# Side-chain edits at a nanobody interface with glutaredoxin

The surface of bacterial glutaredoxin covered by this nanobody spans glutamate-rich helices near the C-terminus, a neighboring strand and a tryptophan-bearing loop. All structures and binding outcomes here are computed, and none comes from an assay.

Target sequence: MNDELKTKLDSLISQSQVMLFIKGTPEMPQCGFSARAMEMLIDAGIYFESFDILSDEDVRQGLKEYKSWPTYPQLYVKGELMGGVDIMQEMLEEGEFDELKEKLS

Starting nanobody: QVQLVESGGGLVQAGGSLRLSCGASGTIELIEKMGWYRQASGKQRELVASIMRSGLSFYADSVKGRFTISRDNAKNTVYLQMNSLKPEDTAVYYCKAMILTRDGYYKYWGQGTQVTVSS

In silico complex, binder last:
Amino acid sequence: MNDELKTKLDSLISQSQVMLFIKGTPEMPQCGFSARAMEMLIDAGIYFESFDILSDEDVRQGLKEYKSWPTYPQLYVKGELMGGVDIMQEMLEEGEFDELKEKLS
Amino acid sequence: QVQLVESGGGLVQAGGSLRLSCGASGTIELIEKMGWYRQASGKQRELVASIMRSGLSFYADSVKGRFTISRDNAKNTVYLQMNSLKPEDTAVYYCKAMILTRDGYYKYWGQGTQVTVSS
Repeated sequence: MNDELKTKLDSLISQSQVMLFIKGTPEMPQCGFSARAMEMLIDAGIYFESFDILSDEDVRQGLKEYKSWPTYPQLYVKGELMGGVDIMQEMLEEGEFDELKEKLS
Repeated sequence: QVQLVESGGGLVQAGGSLRLSCGASGTIELIEKMGWYRQASGKQRELVASIMRSGLSFYADSVKGRFTISRDNAKNTVYLQMNSLKPEDTAVYYCKAMILTRDGYYKYWGQGTQVTVSS
């Protein structure tokens, strides 16, 4: 992976305190897993920004390599990979999104 | 092929402290989330604290300010520092780890360690 792509990926990851990489957009999700991830954040009242990995194949493939995570959605909090829909579902079940929201305010 | 082993439980007087450890061993690629749960006799198992690989941590209201979760990612080990212990903290404490793979994640539980707080 070249240095230009790494710089772009780091910029995208850090674009917001909560950054979600998804297939599609919040207005038009292109995958049920992406839609589910957004619903969990919206229902928790957590502000997030998103990137549509279908819009940029270099980002889509590069982020899988860079963070060693092969699927989407990918959730980043304060620049750190938290996981995908399975981790987010566990956080929901344990009530951890409420505490996350407090930590971000 | 993953095994979680808790240690550090025991008997302590109210107001005392204990430090629990949980080491993960076996074929481990990445552990995203680790946590401590407890189950008092006759009660449902409850989350005590959890910690993400990043260090971001979460606590049950009943232990905030008294318990501190931490982890050493190089050793695949999670710790629970328990201060100002109360008889209500008496329970079996279980370690849990969530391992991410390309096919999803897997959950692993330890066998538990007894914590008894005497009045």

Numbering is sequential along each chain, not by an antibody scheme. Every edit is to the binder and is compared with the template, the best design so far.

## Y59→V

Y59, in CDR2, hydrogen-bonds through its backbone to target E99. What Y59→V produces is weaker predicted binding, with no reliable placement on the target. Valine still has that backbone, so the cause may be indirect, such as altered support for CDR2.

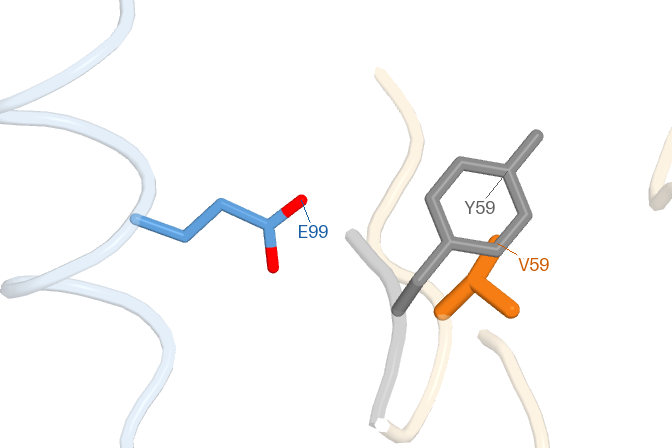
Y59→V beside target E99, with the old side chain gray, the new one orange and target residues blue. These views use one predicted model apiece and draw its polar contacts as dashes; the discussion ignores those that don't recur across predictions.

## F58→L

F58, in CDR2, lies against target M91, E96, E99, L100 and K103. The modelled outcome of F58→L is essentially unchanged stability, and the template stays. Leucine keeps E99, L100 and K103 but loses M91 and E96. Elsewhere, binder Y37 switches its hydrogen bond from E94 to E96, M52 reaches I87, S54 bonds to the L81 backbone, and Y59 releases E99. These adjustments may offset the smaller side chain.

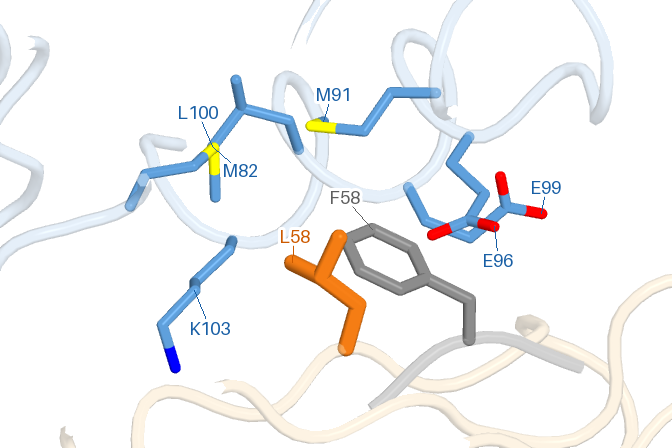
F58→L with target M91, E96, E99, L100 and K103.

## F58→Y

This edit adds a hydroxyl to the same ring, between target M91 and K103. With F58→Y, predicted binding deteriorates sharply versus the template. No dependable pose emerges, but the site plausibly lacks room or a partner for a buried hydroxyl.

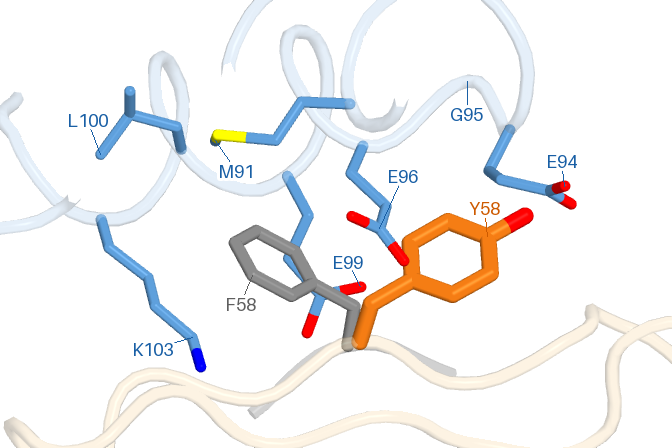
F58→Y amid target M91, E96, E99, L100 and K103.

## S54→G

S54, in CDR2, rests against E80 on the target strand. After S54→G, the binder is predicted to hold on more tightly, and this becomes the template. Glycine only grazes E80, so added contact does not explain the gain. Its backbone freedom may suit the turn of the loop.

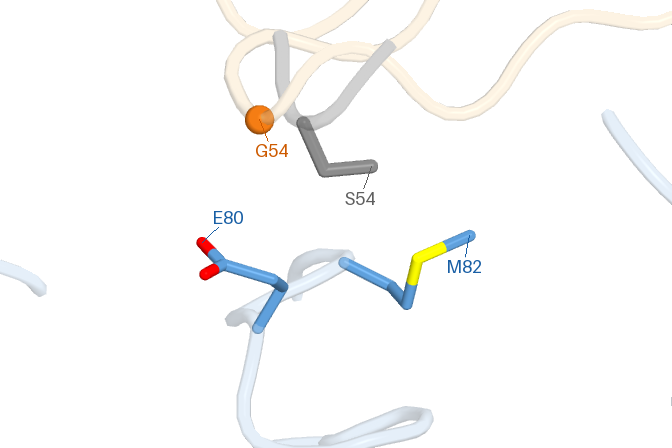
S54→G near target E80 and M82.

## F58→Y + Y59→L + K96→R + Y105→D

F58 occupies the site around target L100, and the Y59 backbone bonds to E99. In CDR3, K96 forms a salt bridge with target E90 and Y105 contacts D86. Together these edits produce much weaker predicted binding and no reliable pose. F58→Y, already damaging alone, could suffice, although an aspartate near target D86 may add repulsion.

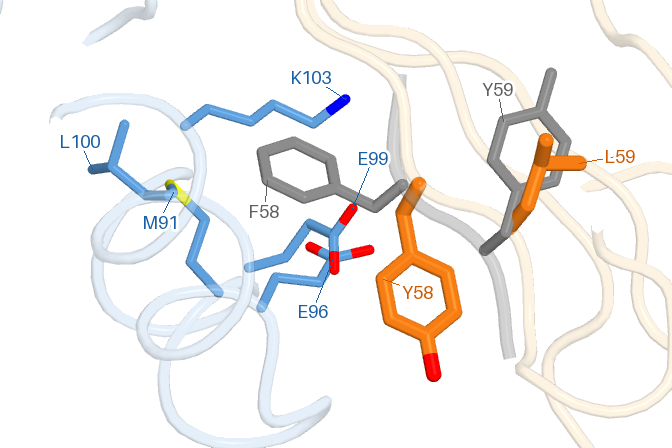
The F58→Y + Y59→L edits with target M91, E96, E99, L100 and K103.

## Y59→L

Here only Y59, with its backbone bond to target E99, changes. The computed outcome is a less stable complex. Leucine preserves the bond, so the contacts do not account for the loss. Taken with valine, this suggests that the tyrosine side chain helps organize the binder itself.

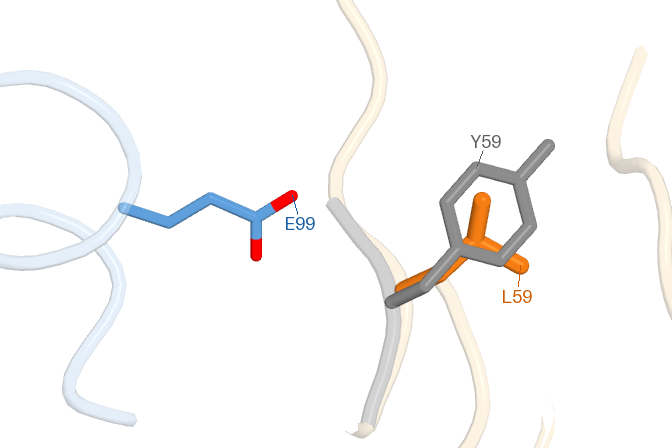
Y59→L beside target E99.

## S50→K

S50, at the base of CDR2, hydrogen-bonds to target E96. With S50→K, predicted binding deteriorates greatly, and the model finds no convincing arrangement. A positive charge looks complementary to glutamate, but lysine is probably too long for a space that serine fits.

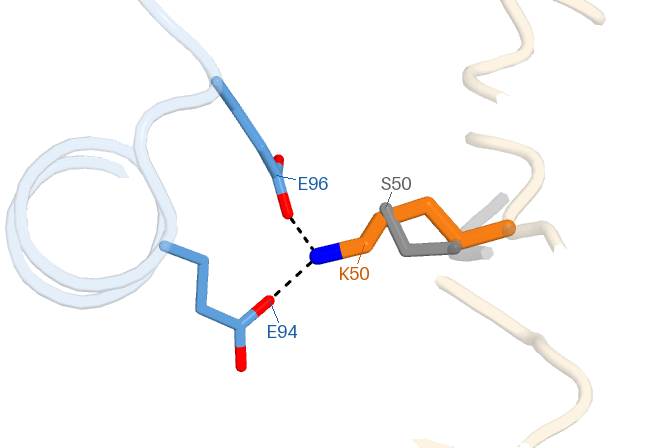
S50→K near target E94 and E96.

## S50→N + F58→K + L100→R + K107→R

Binder S50 bonds to target E96, and F58 sits among M91, L100 and their neighbors. In CDR3, the binder's own L100 brushes target P70, while K107 pairs with E90. After these edits, the binder is expected to hold on far more loosely, and its placement is uncertain. Burying lysine at 58 is a plausible cause, but no edit is isolated.

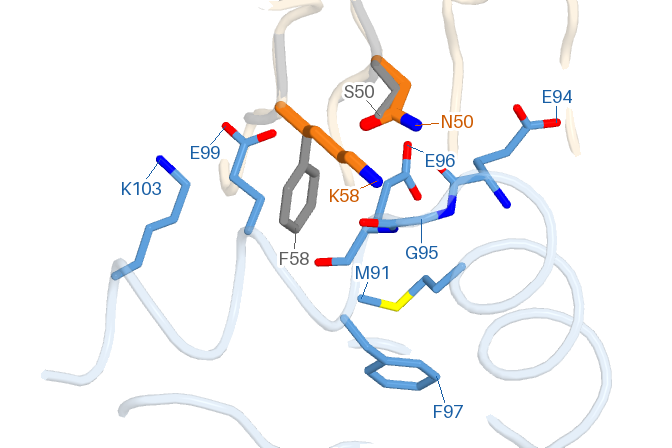
The S50→N + F58→K edits, overlaid on the earlier design's pose, with target M91, E94, E96, E99 and K103.

## E32→A + M52→F + L56→V + M98→S

E32, in CDR1, touches target W69 and I87. In CDR2, M52 contacts M82, and L56 contacts M82 and K103. M98, in CDR3, lies against I87 and E90. What this combination produces is tighter predicted binding, and it becomes the template.

A32 keeps the earlier contacts, F52 extends to I87, M91 and E96, V56 adds E80, and S98 hydrogen-bonds to E90. Binder K33 gains a salt bridge with E94, R53 meets W69, and G54 forms a backbone-to-backbone bond with L81. Binder Y37 and K107 lose their bonds to E90, and Y59 its bond to E99. Fuller hydrophobic packing and removal of an acid facing an acidic target may both help, but their shares cannot be separated.

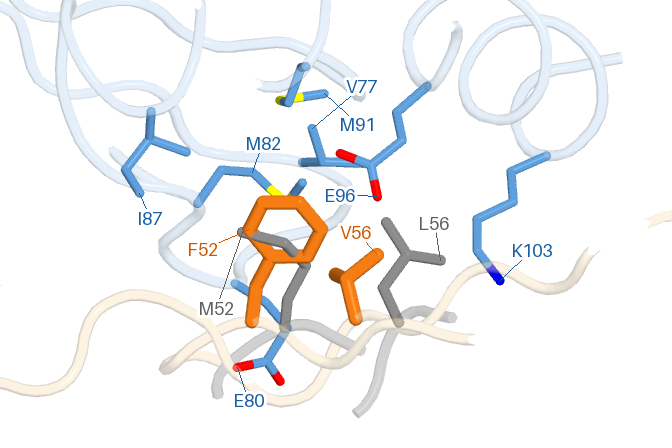
The M52→F + L56→V edits with target E80, M82, I87, M91, E96 and K103.

## F58→V

F58 now contacts target M82 as well as M91, E96, E99, L100 and K103. The modelled outcome of F58→V is a destabilized complex. Valine retains only E96 and E99, while the K33 bridge to E94 and the F52 contact with E96 disappear. Unlike leucine, it seems too short to reach target L100.

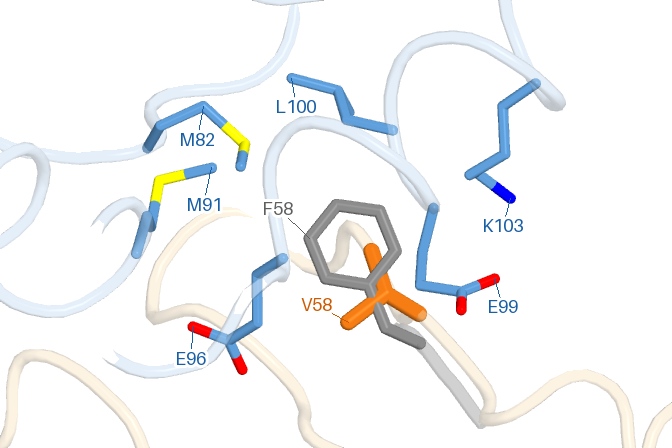
F58→V with target M82, M91, E96, E99, L100 and K103.

## S50→G

This edit removes the serine hydroxyl that bonds to target E96. With S50→G, predicted binding falls far below that of the template. Glycine makes no lasting target contact, and binder K33 loses E94. Easing a like-charge approach between binder D61 and target E102 does not compensate. Alongside lysine, the result suggests that this position needs a side chain both short and able to hydrogen-bond.

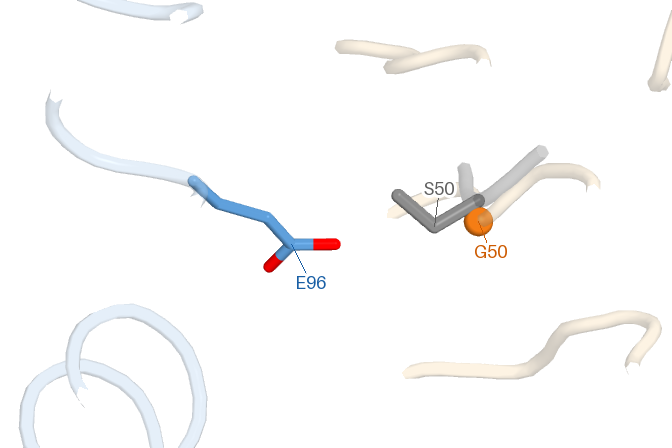
S50→G beside target E96.

## F58→W

A larger ring replaces F58 in the site lined by target M82, M91 and L100. After F58→W, the predicted hold on the target is much looser. Tryptophan touches only E96 and E99. Binder K33 loses E94 and F52 loses E96, although D61 moves away from the like-charged E99. The indole probably cannot enter a recess that accepts phenylalanine or leucine.

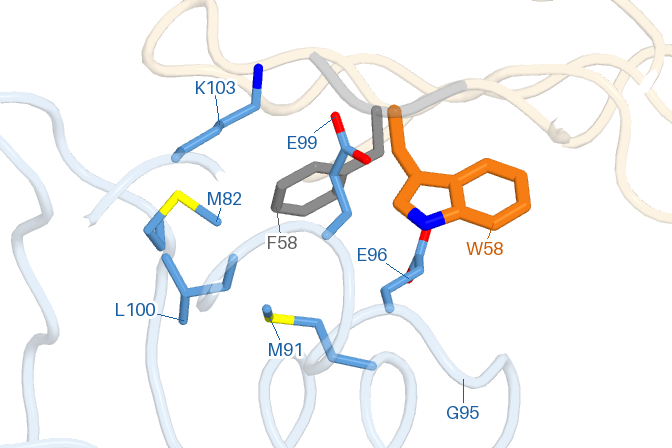
F58→W with target M82, M91, E96, E99, L100 and K103.

## R53→I

R53, in CDR2, leans on target W69. What R53→I produces is much tighter predicted binding, and it becomes the template. Isoleucine keeps W69 and adds L81, even as binder K33 gives up its bridge to E94. A compact nonpolar side chain likely suits these hydrophobic residues better than a flexible, charged one.

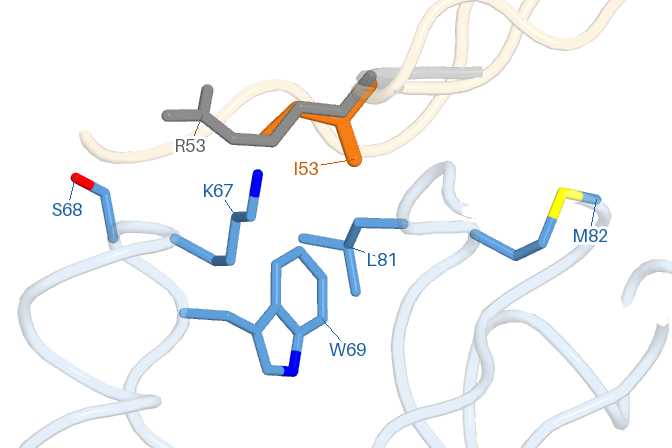
R53→I near target K67, W69, L81 and M82.

## F52→I

F52 covers target M82, I87, M91 and E96. The computed outcome of F52→I is a less stable complex. Isoleucine keeps the hydrophobic partners but loses E96. Binder Y59 regains its backbone bond to E99 and D61 moves clear of E99 and E102, without making up the deficit. The broad ring probably fills this patch more completely.

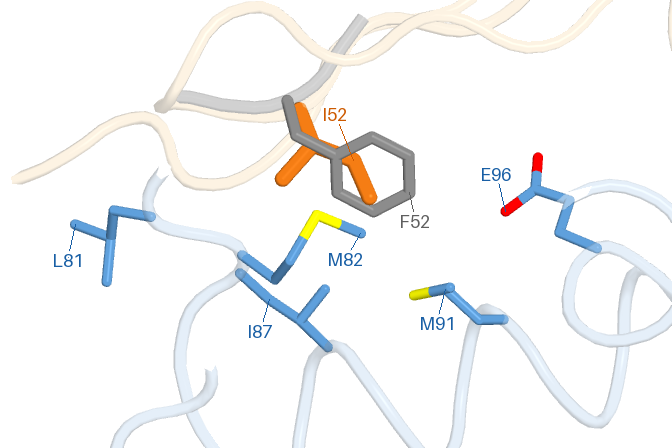
F52→I with target M82, I87, M91 and E96.

## Y105→I

Y105 now contacts target D86 and I87 and hydrogen-bonds to E90. With Y105→I, predicted binding holds roughly steady, and the template is kept. Isoleucine retains D86 and I87 without the hydrogen bond, and binder F52 loses E96. An aromatic ring appears unnecessary here.

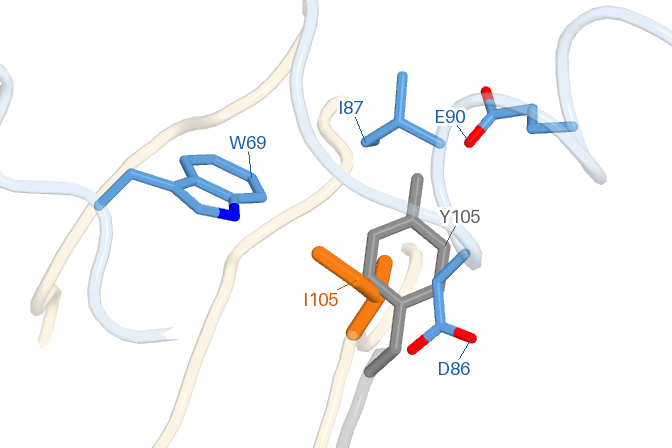
Y105→I near target D86, I87 and E90.

## Y105→F

This edit keeps the ring against target D86 and I87 but removes the hydroxyl that reaches E90. After Y105→F, the binder is predicted to hold on about as tightly as the template, which stays. The packing on D86 and I87 persists, and F52 again loses E96. The hydrogen bond seems to add little, perhaps because water can replace it.

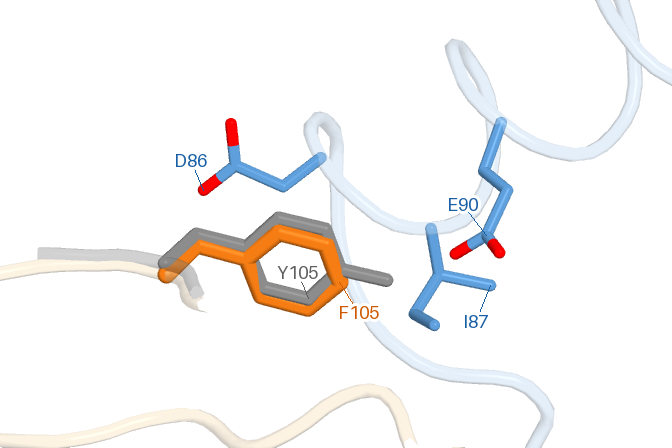
Y105→F near target D86, I87 and E90.

## The best design and what the target favors

The best design carries E32→A + M52→F + R53→I + S54→G + L56→V + M98→S. Its predicted binding is far stronger than that of the starting nanobody, and its interface is modelled with confidence.

Final nanobody: QVQLVESGGGLVQAGGSLRLSCGASGTIELIAKMGWYRQASGKQRELVASIFIGGVSFYADSVKGRFTISRDNAKNTVYLQMNSLKPEDTAVYYCKASILTRDGYYKYWGQGTQVTVSS

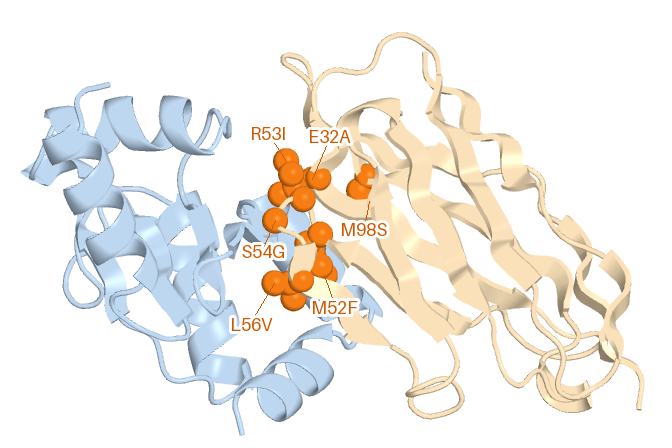
The whole final complex, with the target pale blue, the binder pale orange and side chains that differ from the start as orange spheres.

The predictions favor a closely fitted, largely hydrophobic CDR2. Phenylalanine at 52 covers target M82, I87 and M91, and isoleucine at 53 spans W69 and L81. Position 58 needs a medium-sized nonpolar side chain reaching target L100 and K103, either phenylalanine or, in the earlier template, leucine. Glycine is preferred at 54, serine at 50 to bond with E96, and tyrosine at 59.

Around this core, binder K33, K64, K96 and K107 pair with target glutamates, though none is tested alone. A32, V56 and S98 are supported only as a group with F52, and position 105 accepts tyrosine, phenylalanine or isoleucine. The predictions argue against tyrosine, tryptophan or valine at 58, lysine or glycine at 50, isoleucine at 52, and valine or leucine at 59. Acidic as this surface is, they favor a close fit over simply adding positive charge.